The target is a bacterial FMN-binding domain-containing protein.

Target sequence: MESRYQDGAYSADGWYGSLPSSIGVELTLEDDVITDVGVTTHATDPTSLDYQQRFADAVPEVVIGRPIDEVRVSELAGSSGTPDGFNDALDRIKNEASR

Starting binder: EPRLEGETEEERKERVRKRYKRKMESYQEPHAKIQAHIVKLAGKIQAIENSKEGKTKKGKKEIKKLRAQLKSARANLAHVEKSMREIAVKLS

A model of the two together, with the target as the first chain:
Amino acid sequence: MESRYQDGAYSADGWYGSLPSSIGVELTLEDDVITDVGVTTHATDPTSLDYQQRFADAVPEVVIGRPIDEVRVSELAGSSGTPDGFNDALDRIKNEASR
Amino acid sequence: EPRLEGETEEERKERVRKRYKRKMESYQEPHAKIQAHIVKLAGKIQAIENSKEGKTKKGKKEIKKLRAQLKSARANLAHVEKSMREIAVKLS
Repeated sequence: MESRYQDGAYSADGWYGSLPSSIGVELTLEDDVITDVGVTTHATDPTSLDYQQRFADAVPEVVIGRPIDEVRVSELAGSSGTPDGFNDALDRIKNEASR
Repeated sequence: EPRLEGETEEERKERVRKRYKRKMESYQEPHAKIQAHIVKLAGKIQAIENSKEGKTKKGKKEIKKLRAQLKSARANLAHVEKSMREIAVKLS
């Protein structure tokens, strides 16, 4: 079956919480697989920034090499809010990259 | 963004335009939510400031908390609007 997503580099903000809060997500797709990923922190308060930074450090090893359609990050590095933002960014990237 | 195999230049331009149009559309909801949240925070601050609670230690502490949230929301809005402007350039 032909791939669902155009190969390339993508970026999106991912949103979570009631404010809302956000992180930046950058990734590369090749044949629908995430081959690289980075997360940029957006929080300014120390507590949220710490959660976002720990998530950013942890996420590459759990998503690189996986089909983007199979990735759903739940609690990671003690946070459930930041993963919701990451998954939101993935949804936005999938919409942008769709054939 | 480079052409895909077998793609004409016209097809590439339309593909890239559709990509950035979808990206712009994805900002509409968060943009509106952040604006609404800023209005809500400003209103909460004003309500406390106009009440007797605004002169109490508890009320002043709550205003300080809300002002920090407002500062963060405004920074978030500035980021979103910058991103939307950058996308608009790519669509022009």

Every structure and outcome here is a computed prediction, not a measurement.

The first variant puts glutamate in place of Asn76, in the binder's second helix, and the modelled interface improves greatly. Asparagine hydrogen-bonds to target Ser22 and the backbone of target Pro20; glutamate keeps a bond to Ser22 and exchanges Pro20 for target Trp15. Its longer reach and its carboxylate plausibly suit these hydroxyl and indole donors. Elsewhere, binder Tyr27 gains a bond to the backbone of target Asp13, while binder Ile34 leaves Trp15. This variant becomes the incumbent, the design on which further changes are made.

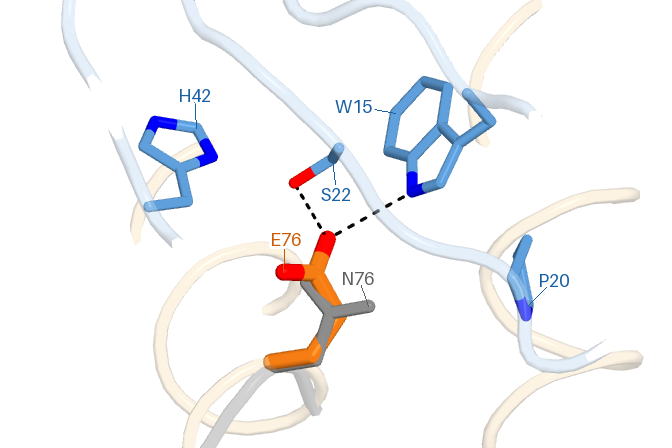
Glutamate in place of binder Asn76 near target Trp15, Pro20, Ser22 and His42, with the old side chain gray, the new one orange and target residues blue. Throughout, dashed lines are the polar contacts of just the one model drawn; the description keeps to bonds found in a majority of the models.

Next come alanine in place of Glu14, methionine in place of Lys33 and threonine in place of His37, all in the binder's first helix. The result is a predicted gain. Like histidine, Thr37 rests against target Leu19, but it also hydrogen-bonds to that residue's backbone. Met33 grazes Leu19, where lysine had no lasting contact, and position 14 stays out of the interface. Binder Glu76 gains a bond to the backbone of target Ser22 but loses the one to target Trp15, and binder Tyr27 loses its new backbone bond. Thr37 is a plausible contributor, though the changes cannot be credited separately. All three are carried forward.

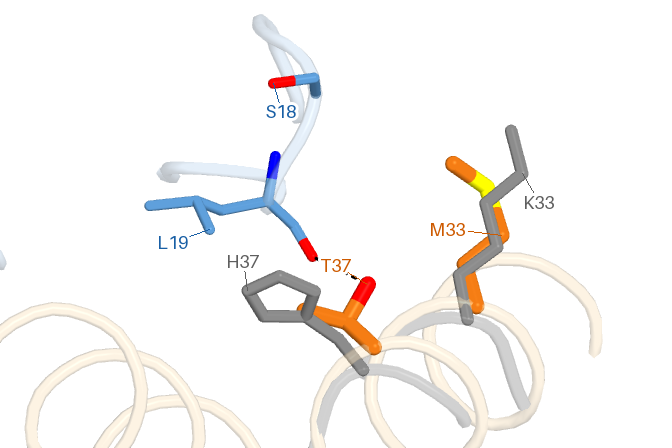
Threonine in place of binder His37 and methionine in place of Lys33, with target Ser18 and Leu19.

With lysine in place of Gln46, in the binder's first helix, the modelled interface is essentially unchanged. Neither side chain holds a contact with the target, so the added charge presumably has no partner. The incumbent stays.

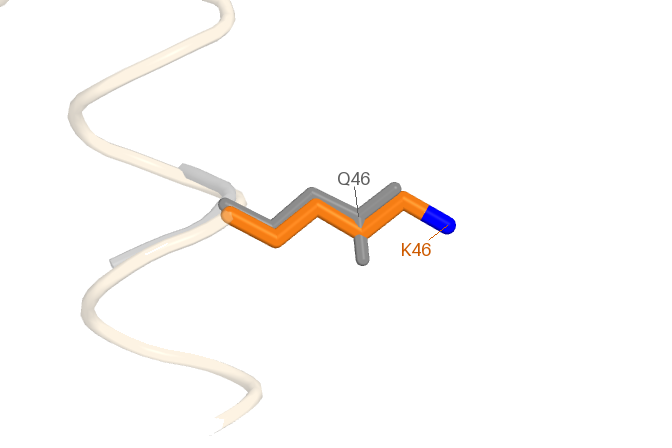
Lysine in place of binder Gln46, with no target residue near enough to draw.

Tyrosine in place of Lys18, in the same helix, gives a predicted loss. Lysine only brushes target Arg99, and tyrosine finds no steady partner. The cost may be indirect: binder Arg19 and Arg22 lose their hydrogen bonds to the backbones of target Ala9 and Ser98, respectively. New packing by the second helix against target Leu19 and Ser21 apparently does not compensate, and Lys18 is kept.

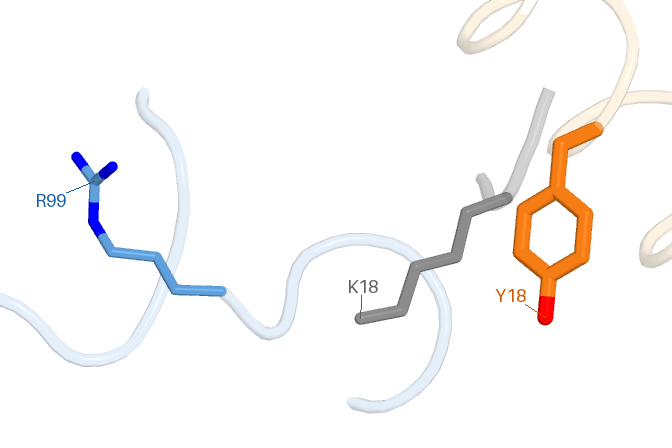
Tyrosine in place of binder Lys18, with target Arg99.

In the binder's second helix, lysine in place of Arg74 leaves the prediction level. The charge is conserved and neither residue engages the target steadily. The change is set aside.

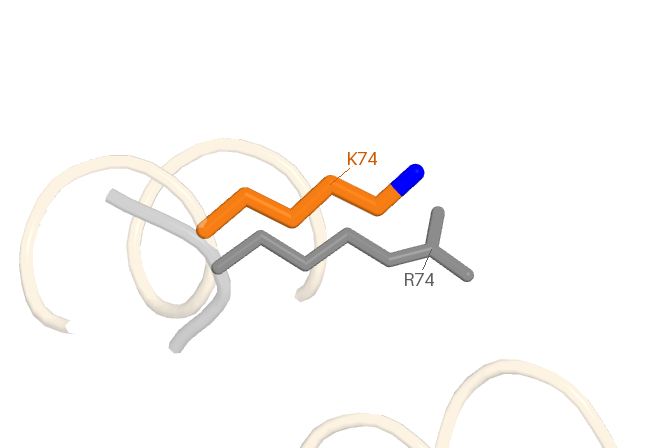
Lysine in place of binder Arg74, with no target residue close enough to show.

Further along that helix, lysine in place of Ser83 makes little predicted difference. Serine lies at the edge of contact with target Asp13, and so does lysine, which forms no salt bridge despite its complementary charge. The incumbent stands.

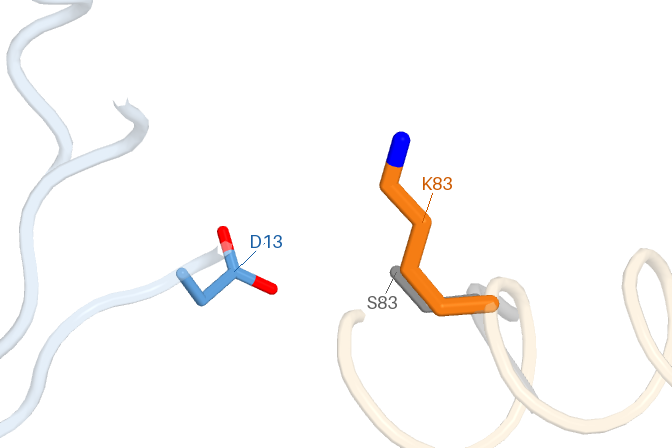
Lysine in place of binder Ser83, with target Asp13.

The next variant has tyrosine in place of Met33, in the binder's first helix, and the modelled interface holds steady. Methionine's glancing contact with target Leu19 gives way to packing against target Ser18 and Pro20 and a hydrogen bond to the Ser18 backbone. The contacts do not explain why this closer engagement brings no benefit. Met33 remains.

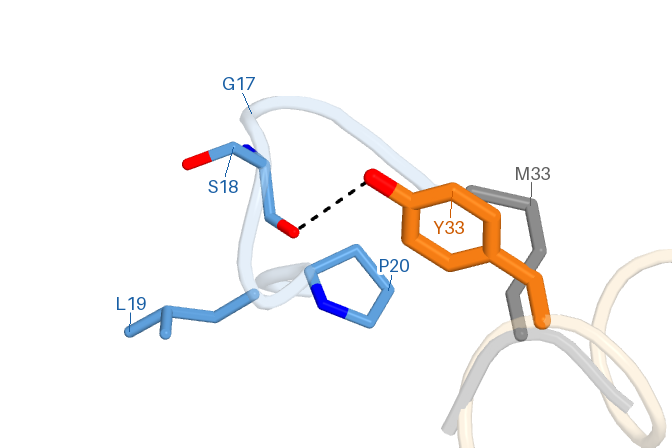
Tyrosine in place of binder Met33, with target Gly17, Ser18, Leu19 and Pro20.

Lysine in place of Arg22, also in the first helix, is predicted to be about neutral. Arginine bonds to the backbones of target Asn95 and Ser98 and lies against Asn95 and target Glu96. Lysine keeps only the Asn95 contacts, while the second helix gains packing against target Leu19 and Ser22. Either long, positively charged donor seems adequate at this end of the target's helix. The incumbent keeps arginine.

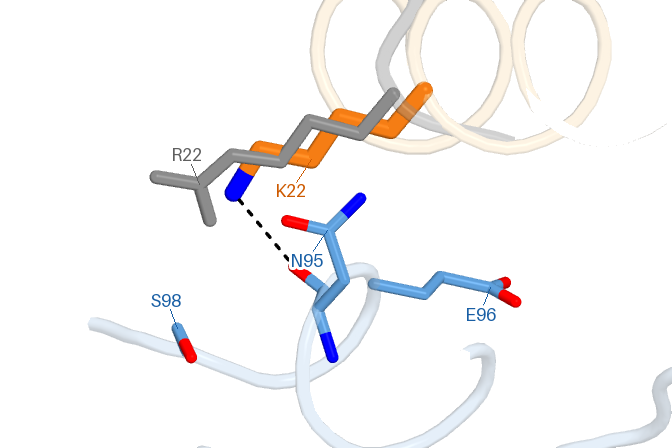
Lysine in place of binder Arg22, with target Asn95, Glu96 and Ser98.

One turn earlier in the binder, with lysine in place of Arg19, the modelled interface deteriorates. Both residues bond to the backbone of target Ala9 and rest against target Tyr10, but only arginine packs against target Glu96 and forms a salt bridge with it. Its longer, forked side chain can probably span these partners in a way that lysine cannot. Binder Lys23 and Ser26 pick up contacts, but the change is dropped.

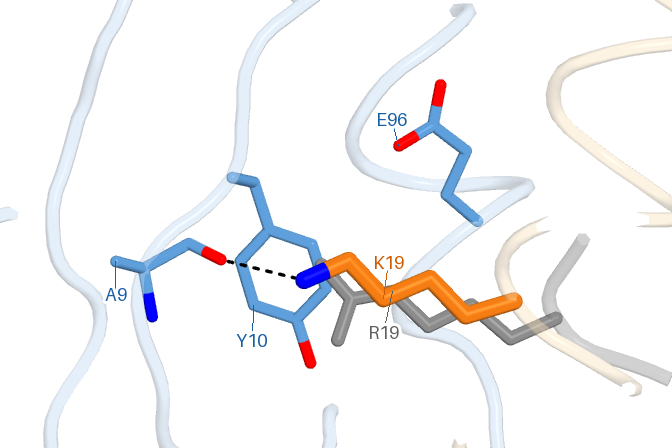
Lysine in place of binder Arg19, with target Ala9, Tyr10 and Glu96.

Threonine in place of Ser83, in the binder's second helix, brings a predicted gain. Like serine, it only skims target Asp13, so its own contacts do not explain the result. The differences lie on the first helix: binder Ser26 gains a hydrogen bond and packing with target Arg92, and binder Tyr27 recovers its bond to the Asp13 backbone, although binder Arg22 stops packing against target Glu96. The added methyl group may adjust how the helices sit together. This variant becomes the incumbent.

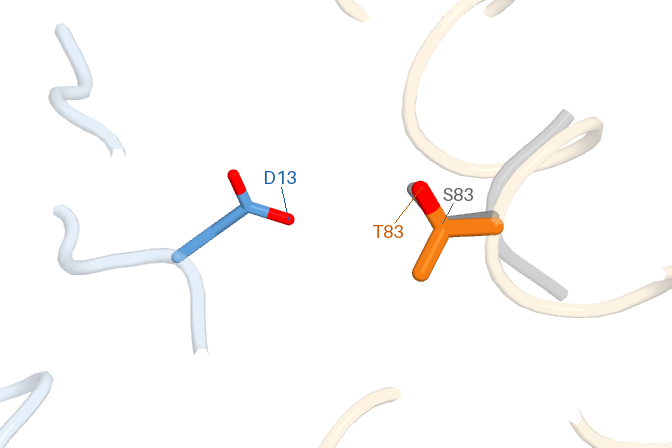
Threonine in place of binder Ser83, with target Asp13.

Histidine in place of Lys23, in the binder's first helix, produces a predicted loss. Lysine bonds to the backbone of target Ser11 and lies against target Glu96. Histidine keeps these contacts and adds a hydrogen bond to Glu96 and packing against target Ala12 and Arg92, so the contacts alone would suggest a benefit. One possibility is that a mostly neutral ring forfeits lysine's attraction to the acidic Glu96. Lys23 stays.

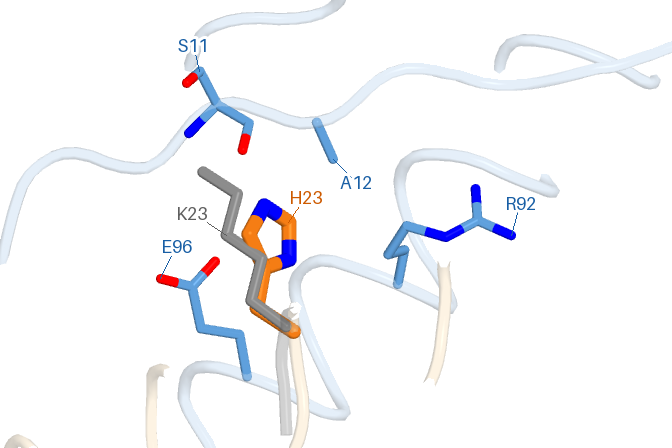
Histidine in place of binder Lys23, with target Ser11, Ala12, Arg92 and Glu96.

With phenylalanine in place of Pro30, in the same helix, the modelled interface deteriorates sharply. Both residues sit against target Trp15, but the contacts around target Arg92 rearrange: it loses a hydrogen bond with binder Ser26 and packing with binder Tyr27, and forms a salt bridge with binder Glu29. The bulky ring may crowd this patch, or removing proline may alter the helix's local shape. The incumbent is retained.

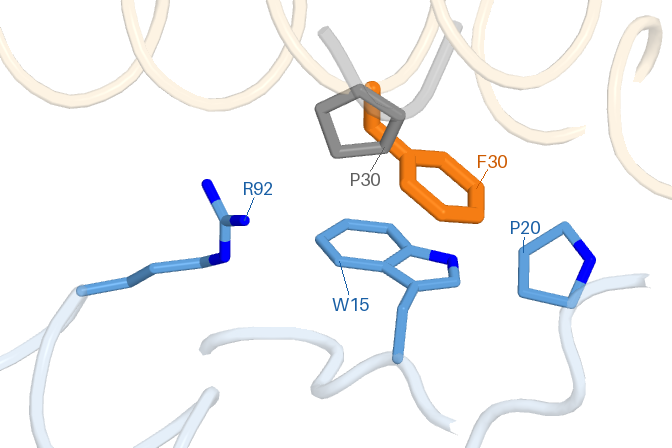
Phenylalanine in place of binder Pro30, with target Trp15, Pro20 and Arg92.

Another variant combines valine in place of Leu4, in a binder loop, with leucine in place of Lys23 and asparagine in place of Pro30, in the first helix. The predicted loss is large. Position 4 still only grazes target Gln6, and Asn30 still meets target Trp15, but Leu23 gives up target Ser11 and Glu96 for a faint contact with target Arg92. The binder shifts: its Ser72 reaches target Asp45, while its Arg19 loses target Ala9 and Tyr10 and its Arg22 loses the bond to target Asn95. Removing the lysine, the proline or both could be responsible. None of the changes is kept.

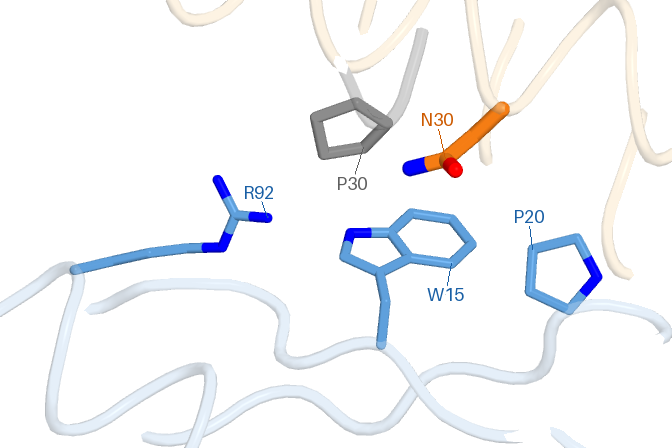
Asparagine in place of binder Pro30, with target Trp15, Pro20 and Arg92.

Glutamine in place of Arg22 and histidine in place of Tyr27, in the binder's first helix, come together with asparagine in place of Gln69, in the second. The modelled interface deteriorates greatly. Gln22 loses the backbone bonds to target Asn95 and Ser98. His27 stays against target Trp15 but lacks tyrosine's bonds to target Asp13 and its packing with Asp13 and target Arg92. Asn69 scarcely reaches target Leu19, against which glutamine rests. Each new side chain is shorter and may fall short of its partners, though their shares of the loss are unknown. The incumbent stands.

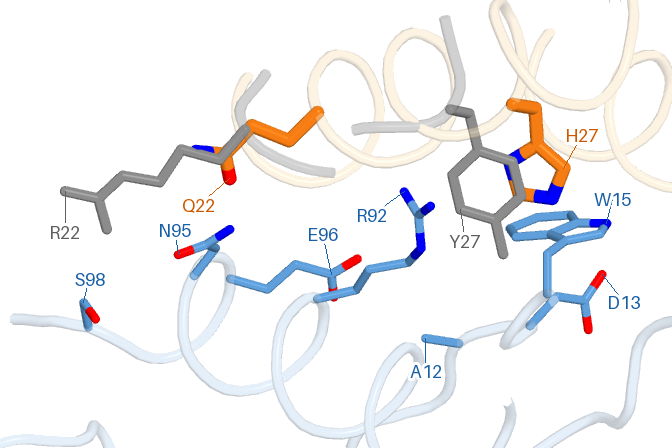
Histidine in place of binder Tyr27 and glutamine in place of Arg22, with target Asp13, Trp15, Arg92, Asn95, Glu96 and Ser98.

Phenylalanine in place of binder Tyr27, as a single change, causes a large predicted loss. The ring still meets target Trp15, but its hydrogen bonds to target Asp13 disappear, as does its packing with Asp13 and target Arg92. Neighbouring binder Ser26 also loses a bond and packing with Arg92. Since only the hydroxyl is removed, that group probably both anchors the ring to Asp13 and helps position this stretch of helix. Tyr27 is kept.

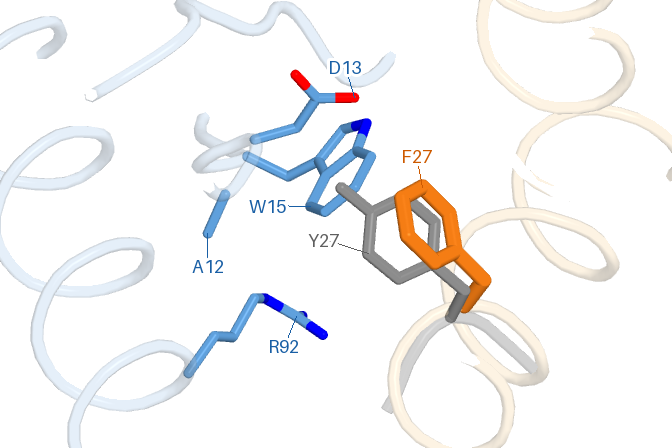
Phenylalanine in place of binder Tyr27, with target Ala12, Asp13, Trp15 and Arg92.

With glutamate in place of Lys23, in the binder's first helix, the modelled interface deteriorates severely. The bond to the backbone of target Ser11 is gone, and a negative charge now sits close to target Glu96. Repulsion probably unsettles the surrounding patch, since binder Arg19, Arg22 and Ser26 lose hydrogen bonds to target Ala9, Ser98 and Arg92, respectively. The change is discarded.

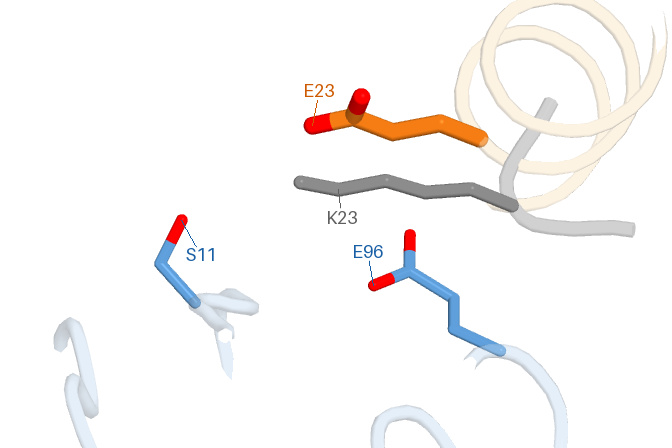
Glutamate in place of binder Lys23, with target Ser11 and Glu96.

The best design overall is the incumbent carrying Ala14, Met33, Thr37, Glu76 and Thr83. It shows a large predicted gain over the start, and its interface is modelled with confidence.

Final binder: EPRLEGETEEERKARVRKRYKRKMESYQEPHAMIQATIVKLAGKIQAIENSKEGKTKKGKKEIKKLRAQLKSARAELAHVEKTMREIAVKLS

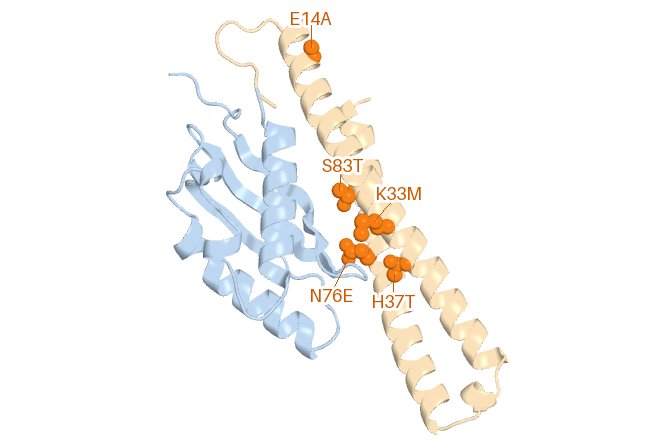
The whole final complex, with the target pale blue, the binder pale orange and side chains that differ from the start as orange spheres.

The predictions favor a binder whose first helix carries much of the interface and presents positive charge around target Glu96. They prefer arginine at binder position 19 for the salt bridge and lysine at 23, while arginine or lysine serves at 22. Beside target Asp13, Trp15 and Arg92, they favor tyrosine with its hydroxyl at 27 and compact proline at 30, with binder Ser26 bonding to Arg92. On the second helix, they favor glutamate at 76, facing target Ser22, and threonine at 83, which seems to act indirectly. Binder Thr37 and Gln69 meet target Leu19, though the evidence for each comes from combined changes. Binder His79 bonds to target Asp13, and binder Ile34 and Val80 give nonpolar cover to target Pro20 and Trp15, but alternatives there are untested.

The predictions disfavor histidine and especially an acidic residue at binder position 23, lysine at 19, tyrosine at 18, removal of the hydroxyl at 27 and a bulky ring at 30. Extra contacts alone do not ensure a predicted gain, and the favored designs preserve the polar network around target Asp13, Arg92 and Glu96.